The target is a bacterial HTH arsR-type domain-containing protein.

Target sequence: MEQQALQFKALGDLTRLRLAALLAVNGETCVCHLARALGEPDYKISRHLTVLRSAGLVEARRQGTWMHYRLSSAQSDFDQRLREFLREALEGLPVVREDLERMLAKCCEVK

Starting binder sequence: GKLEKKKKKLKKEVDKLEKELFEKAKSPKIKEQIPLIFAFLKFQLPFIIKFVKTEKDFKTFANTLYENAENFKKDIENQ

A model of the two together, with the target as the first chain:
Amino acid sequence: MEQQALQFKALGDLTRLRLAALLAVNGETCVCHLARALGEPDYKISRHLTVLRSAGLVEARRQGTWMHYRLSSAQSDFDQRLREFLREALEGLPVVREDLERMLAKCCEVK
Amino acid sequence: GKLEKKKKKLKKEVDKLEKELFEKAKSPKIKEQIPLIFAFLKFQLPFIIKFVKTEKDFKTFANTLYENAENFKKDIENQ
């Protein structure tokens, strides 16, 4: 159960909770859009995402000059329950809806 | 048994932690984020109750929950 405890510790930060919720609701997202959603610098968001990745909660892939992040695939009943919580329990909260709106409202990038 | 009594006690302690967090939230911006914190604290508790079967693991997850609550308190105070 050490992996699960590491994941709970990684989510014990308000910024990381918001990031995990956005990835659960929106799917794979680049770091720049996540930073826009939270109103924080890219480097700060990247550091938080590294913590989530080290705990096994997210995966990263490079696409061009940008890193993209997504929730890791569920491998256990615990993983499935955590992903359901992130998607279903948090999506309805005003803070998450507002983060999502900021992320999507000014997406003008072509391609 | 002894583990089940500790789980019930933790539930009461989580209710107390949530009250402390709510009282510390002073700005409208922080108050908007309180439901997110409470949702996660409430998620950790049912996990501990349902999936933790040993006193060793209970101590690990209960300590993690307390540390998370302390970190949330600091997040609230720093804003």

Every structure and outcome described here is computed, and none rests on a binding measurement.

The first design changes the binder's F51 to tyrosine, and F51Y likely leaves complex formation unaffected. In the binder's second helix, F51 rests against the target's R81. Tyrosine keeps this contact, and its hydroxyl adds a hydrogen bond to the target's D77. A new hydrogen bond need not be a net gain, since both partners give up bonds to water to form it. The starting sequence remains the best design so far.

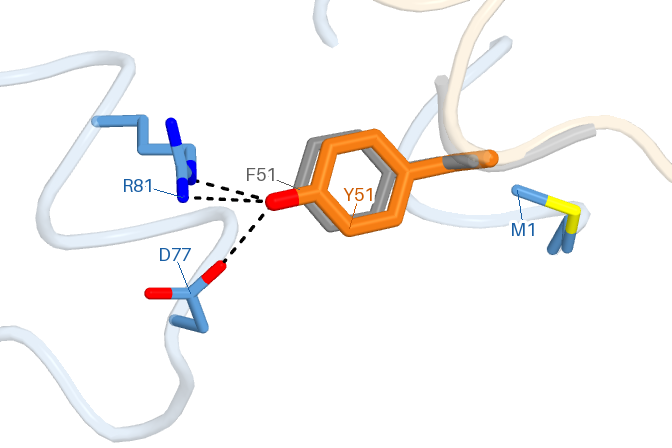
F51Y is shown with the target's M1, D77 and R81, with the old side chain in gray, the new one in orange and target residues in blue. These views use one predicted model apiece and draw its polar contacts as dashes; only those that persist from model to model count as bonds in the text.

The variant carrying E32Y, K50D and E67D is predicted to bind the target about as well as the starting design. In the second helix, tyrosine replaces a glutamate that lies near the target's similarly charged E98. It lies against the target's P94, V95 and E98 and hydrogen-bonds to E98 and the backbone of P94. K50D removes a positive charge near the target's R81, though the aspartate hardly reaches that residue. In the third helix, the shorter D67 loses the salt bridge that E67 makes with the target's K9. Gains and losses may cancel, or each may be small. None of the changes is kept.

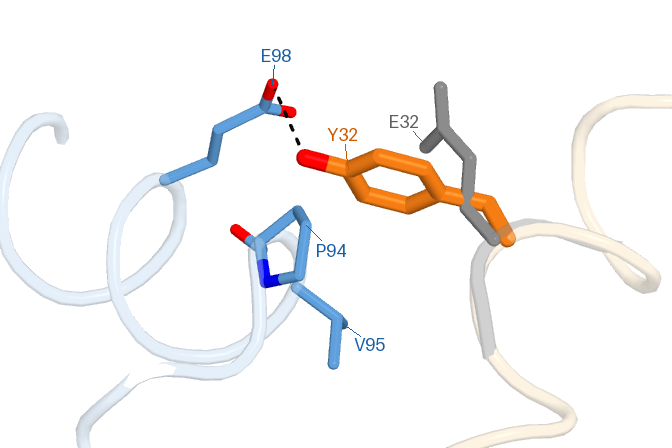
E32Y is shown with the target's P94, V95 and E98.

As for F43Y, F51Y and F61I together, the binder is expected to end up binding worse. Its F43, in the second helix, sits among the target's F8, R81, L82 and F85. Tyrosine here loses R81 and hydrogen-bonds to the backbone of L82, while Y51 now hydrogen-bonds to R81. In the third helix, I61 keeps the contacts of F61 with the target's M1, Q4, A5 and F8. The binder's I37 also loses the target's L14. Since F51Y is neutral alone, suspicion falls on the other changes, perhaps on a hydroxyl entering a largely nonpolar site, but this design cannot separate them. It is set aside.

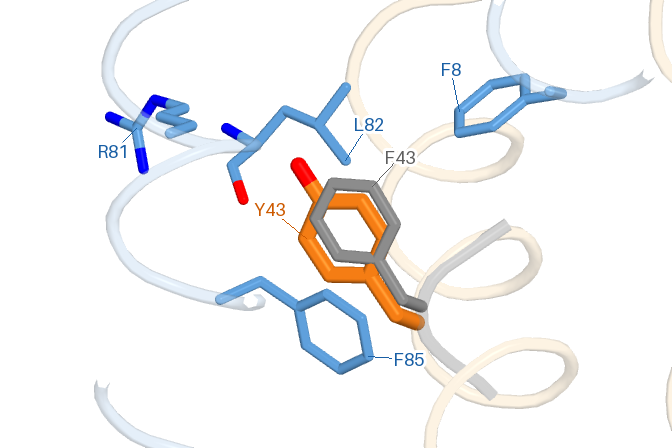
F43Y is shown with the target's F8, R81, L82 and F85.

T60W makes predicted binding weaker. T60, in the binder's third helix, only grazes the target's A5, whereas tryptophan reaches M1 and E2. The added contact does not explain the loss. One possibility is that the end of the target's chain, which may be mobile and includes a charged glutamate, offers a large ring little shelter. Threonine stays.

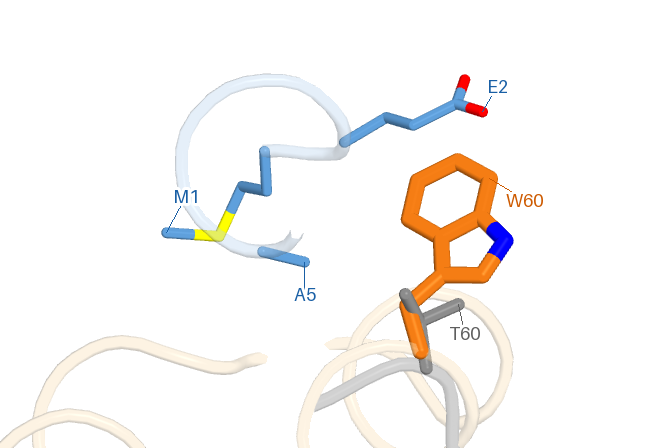
T60W is shown with the target's M1, E2 and A5.

With F43R, the modelled hold of the binder on the target loosens greatly. Of the target residues that surround the phenylalanine, arginine keeps only F85 and loses F8, R81 and L82. The binder's neighboring F47 also shifts, gaining the target's R81 and losing M1. A charged group is costly to bury among nonpolar side chains, and the positive R81 would make it less welcome still. This single change suggests that the site depends on a well-fitting hydrophobic residue, and F43 is retained.

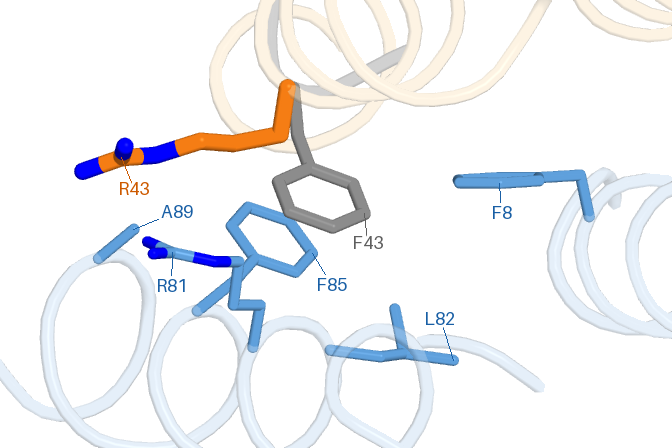
F43R is shown with the target's F8, R81, L82, F85 and A89.

E67P likely disfavors complex formation, and by a wide margin. The salt bridge to the target's K9 disappears, and proline makes no lasting contact in its place. The earlier design containing E67D loses that bridge without an overall penalty, so the backbone is the more probable cause. Proline lacks the amide hydrogen that a helix needs and may distort the binder's third helix. Consistent with this, the binder's T64 moves from the target's F8 and K9 to A5, and its N71 gains a hydrogen bond to the backbone of the target's G12. The change is dropped.

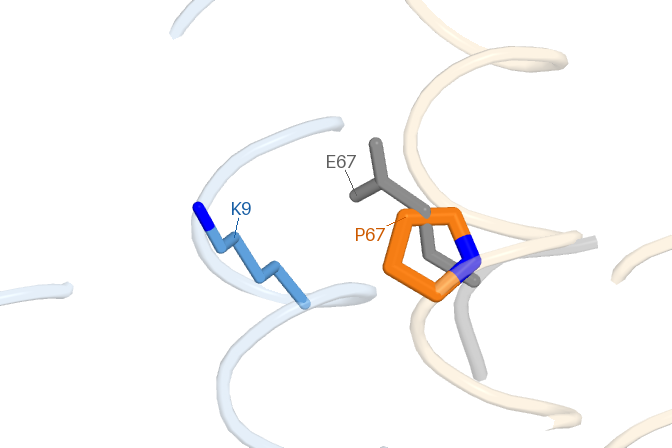
E67P is shown with the target's K9.

The variant with F47I, F61A and F72I is predicted to bind the target far worse. In the starting design, the binder's F47 covers the target's M1, Q4, F8 and F78, and F61 meets much of the same patch. F72, farther along the third helix, lies against the target's G12, D13, L14 and L17. The variant cannot be placed reliably on the target, so its contacts are unknown. Shrinking all three rings probably removes too much nonpolar surface, although the share of each is unclear. The starting sequence is still the best design so far.

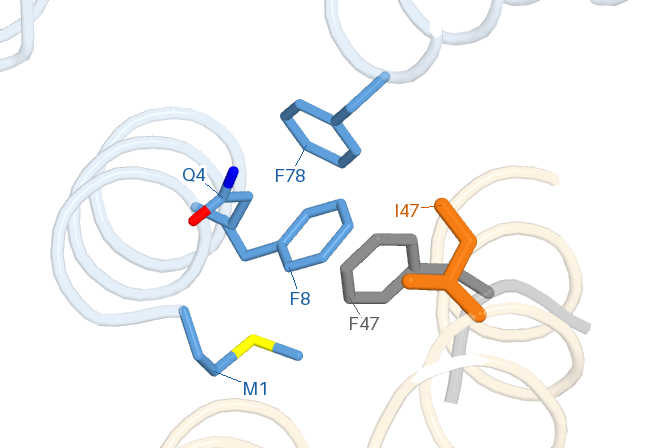
F47I is shown with the target's M1, Q4, F8 and F78.

As for F47Y, the binder ends up binding worse in the prediction. Tyrosine stays against the target's F8 and F78 but loses M1 and Q4, and the binder's F51 parts from the target's R81. The hydroxyl finds no hydrogen-bonding partner on the target, so the ring may have to shift to accommodate it. Phenylalanine is kept.

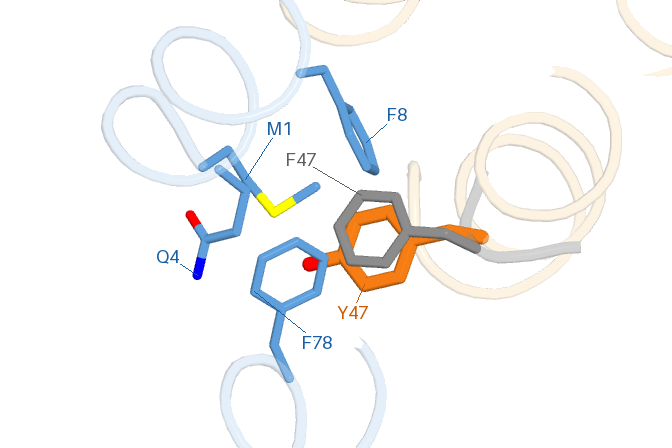
F47Y is shown with the target's M1, Q4, F8 and F78.

F40I makes no appreciable difference to computed binding. F40, in the binder's second helix, touches the target's F8, L11, L17 and F85. Isoleucine keeps all but F8, while the binder's F43 gains the target's F78. A branched aliphatic side chain seems able to serve this hydrophobic site as well as a ring does. With no advantage, the change is not carried forward.

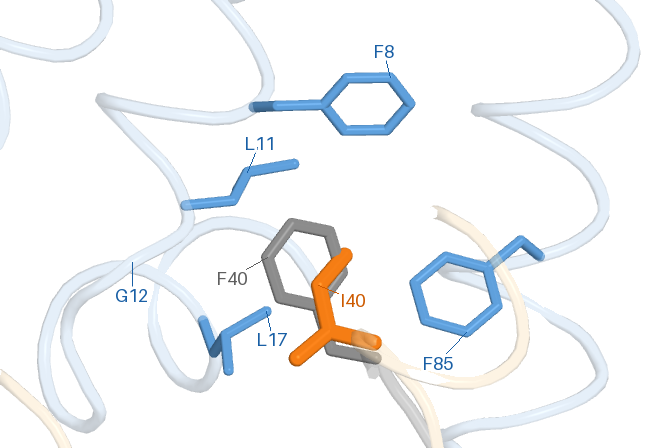
F40I is shown with the target's F8, L11, G12, L17 and F85.

With P35V, the hold of the binder on the target is predicted to tighten. Proline and valine both lie against the target's L93. Nearby, the binder's E32 gains the target's P94, while its L36 and I37 lose R18 and L14, respectively. These contacts do not clearly account for the gain. Valine restores a backbone amide hydrogen and may let this part of the second helix settle more comfortably while remaining nonpolar. The P35V variant becomes the best design so far, and the changes that follow are made on it.

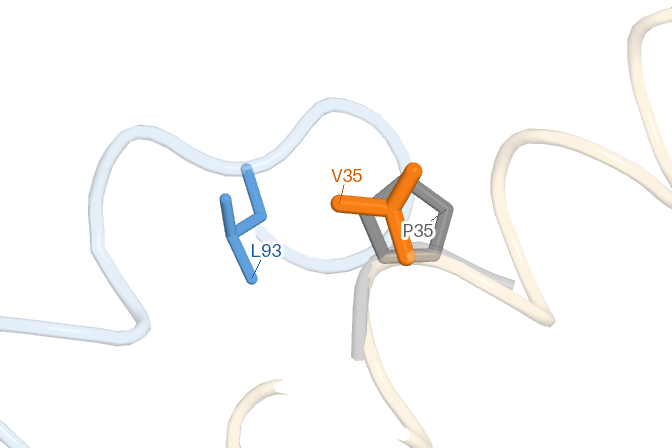
P35V is shown with the target's L93.

Combining Q33E, F43Q and Q79F likely disfavors complex formation strongly. The binder's E33 touches the target's L14 as glutamine did, and position 79, at the binder's tip, only brushes L14 with either side chain. Q43 retains just the target's F85, and the binder's L36 loses the target's V95. The resemblance to F43R makes the polar residue at position 43 the leading suspect, though the other changes may contribute. All three are discarded.

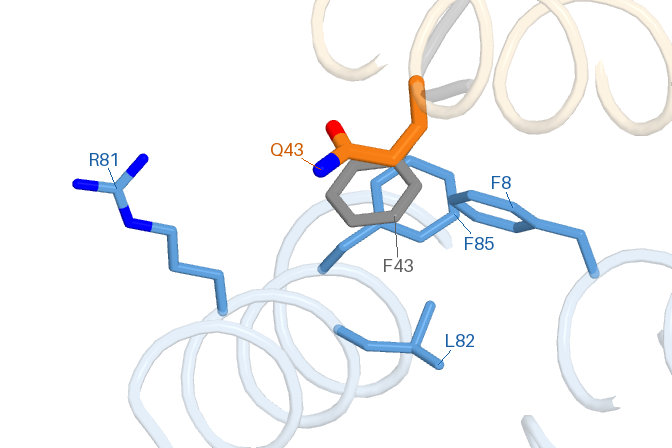
F43Q is shown with the target's F8, R81, L82 and F85.

The Q33G variant is expected to bind the target about as well as the best design so far. Removing this side chain from the second helix gives up contact with the target's L14 and leaves only a faint approach to V95. Glutamine apparently contributes little here, perhaps because its polar end is a poor match for leucine. Glycine is not adopted.

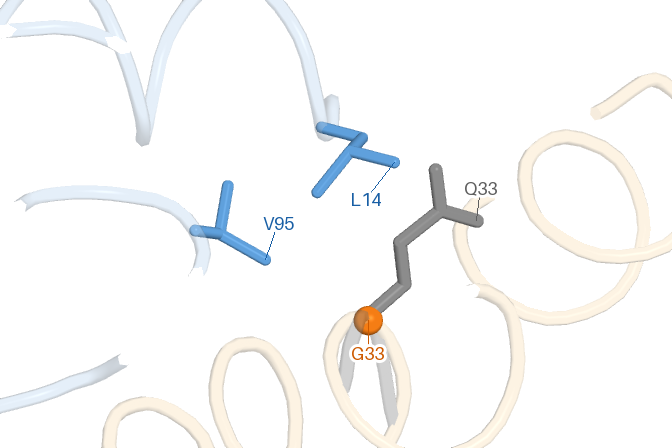
Q33G is shown with the target's L14 and V95.

As for E32N, Q33L and D75N together, the binder is predicted to end up binding better. Its N32 keeps contact with the target's P94 without placing a negative charge near E98. L33 offers a nonpolar side chain to both L14 and V95 of the target. In the third helix, N75 preserves the contact with L14 and the hydrogen bond to its backbone, but sheds the charge near the target's D13. The binder's N71 also gains a hydrogen bond to the backbone of the target's G12. Less repulsion and better hydrophobic contact are both plausible causes, and no single change can be credited. All three join P35V in the new best design so far.

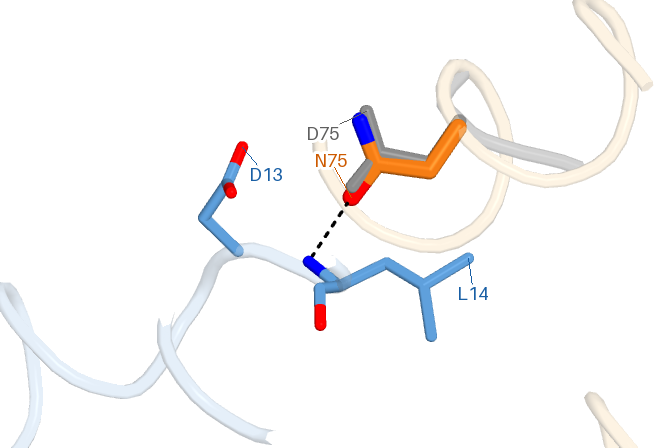
D75N is shown with the target's D13 and L14.

F61L makes modelled binding essentially no different. Leucine in the binder's third helix keeps the target's M1 and A5 and gives up Q4 and F8. The full reach of the ring therefore seems dispensable, possibly because other binder residues already cover F8. With nothing gained, F61 stays.

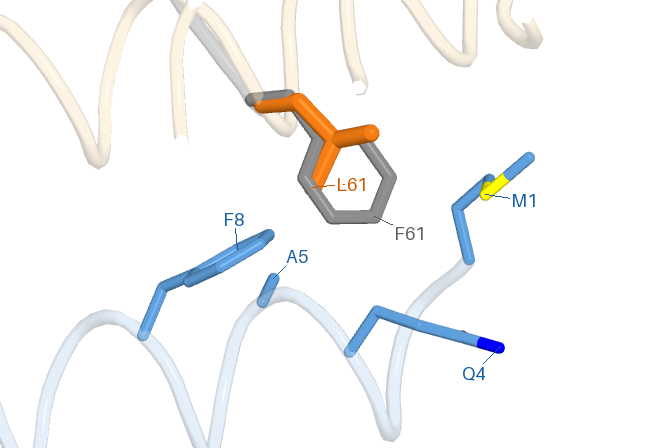
F61L is shown with the target's M1, Q4, A5 and F8.

With L36K, the predicted hold of the binder on the target loosens sharply. L36, in the second helix, nestles among the target's L17, L90, L93 and V95. Lysine leaves this cluster for the target's G92, hydrogen-bonding to its backbone. The binder's N32, L33 and V35 also lose the target's P94, V95 and L93, respectively. The charge probably cannot be buried here, and the surrounding contacts unravel as it turns away. Leucine is retained.

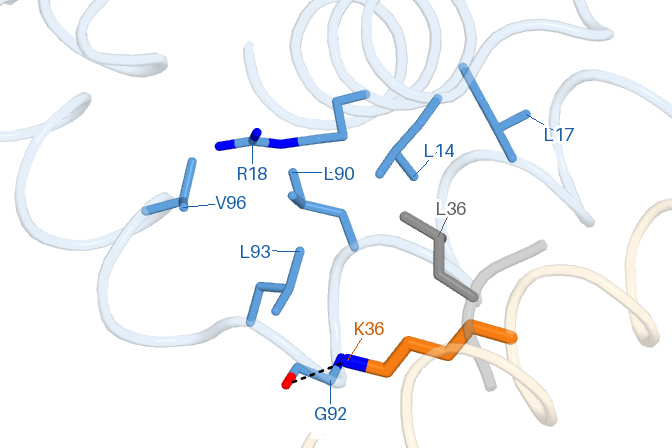
L36K is shown with the target's L14, L17, R18, L90, G92, L93 and V96.

The combination of F43L, F61N and E67R likely disfavors complex formation. Although nonpolar, the binder's L43 reaches only the target's F85, which hints that size and shape matter at this site too. N61 scarcely meets the target's M1 and A5, and R67 replaces the salt bridge with a positive charge beside the target's K9. Each change could cost something, and none is kept.

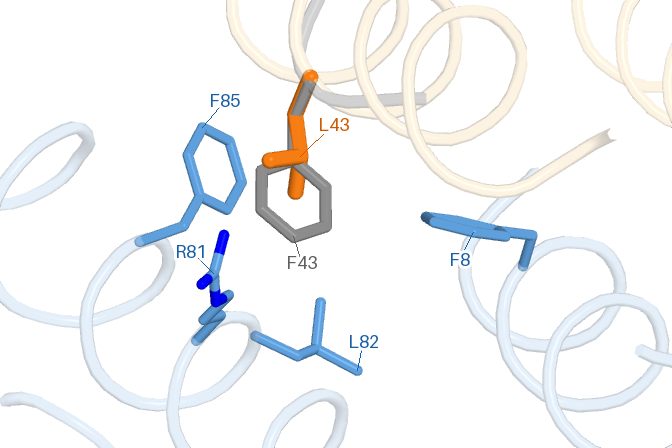
F43L is shown with the target's F8, R81, L82 and F85.

The variant with F43Y, F51R and E67A is computed to bind the target far worse. No dependable arrangement of the complex emerges, so only the former contacts offer clues. The changes add a hydroxyl to the binder's ring beside the target's F8 and F85, put a positive charge where F51 skims the target's M1 and R81, and remove the partner of the target's K9. Their separate effects are unknown, and the design is set aside.

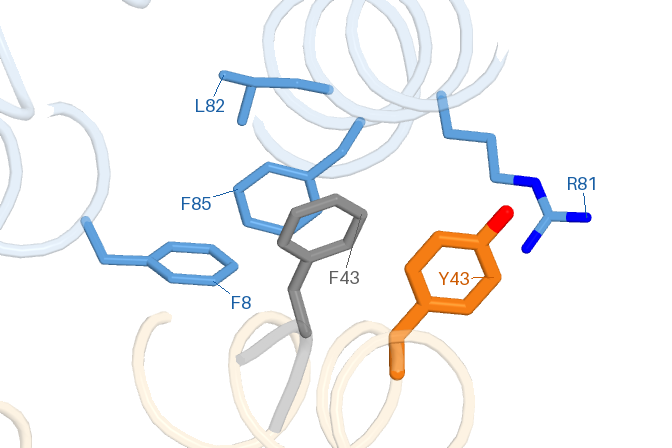
F43Y is shown with the target's F8, R81, L82 and F85, with the variant laid onto the pose of the earlier design.

The best design overall carries E32N, Q33L, P35V and D75N. It is predicted to bind better than the starting design, and its interface is modelled with confidence.

Final binder sequence: GKLEKKKKKLKKEVDKLEKELFEKAKSPKIKNLIVLIFAFLKFQLPFIIKFVKTEKDFKTFANTLYENAENFKKNIENQ

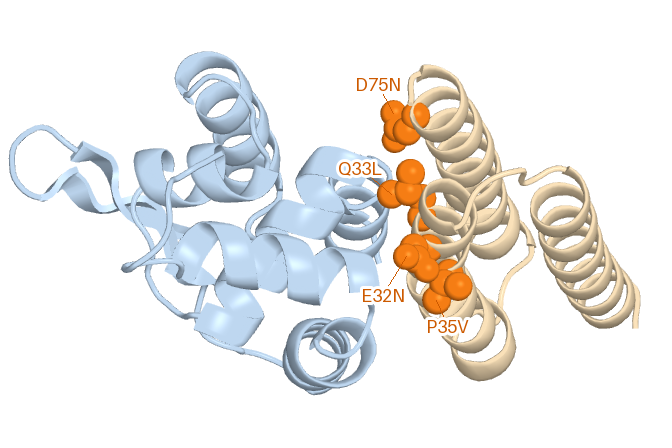
The final complex has the target in pale blue, the binder in pale orange and the side chains that differ from the start as orange spheres.

For this target, the predictions favor a hydrophobic face formed by the binder's second and third helices. The clearest preferences are leucine at position 36, in the target's cluster of L17, L90, L93 and V95, and phenylalanine at positions 43 and 47, around the target's F8, F78 and F85. Binder positions 40 and 61 accept isoleucine and leucine, respectively, as single changes. F72 covers the target's G12 to L14 and L17, though it is never changed alone.

Around this core, the predictions favor valine over proline at binder position 35 and, as a group, leucine at 33 with neutral asparagines at 32 and 75, near the target's acidic E98 and D13. The binder's E67 complements the target's K9, but that salt bridge does not appear essential. They argue against a positive charge at 36 or 43, tyrosine at 47, tryptophan at 60, proline at 67 and shrinking several aromatic residues at once. Extra hydrogen bonds at the edge of the interface bring no evident predicted gain by themselves.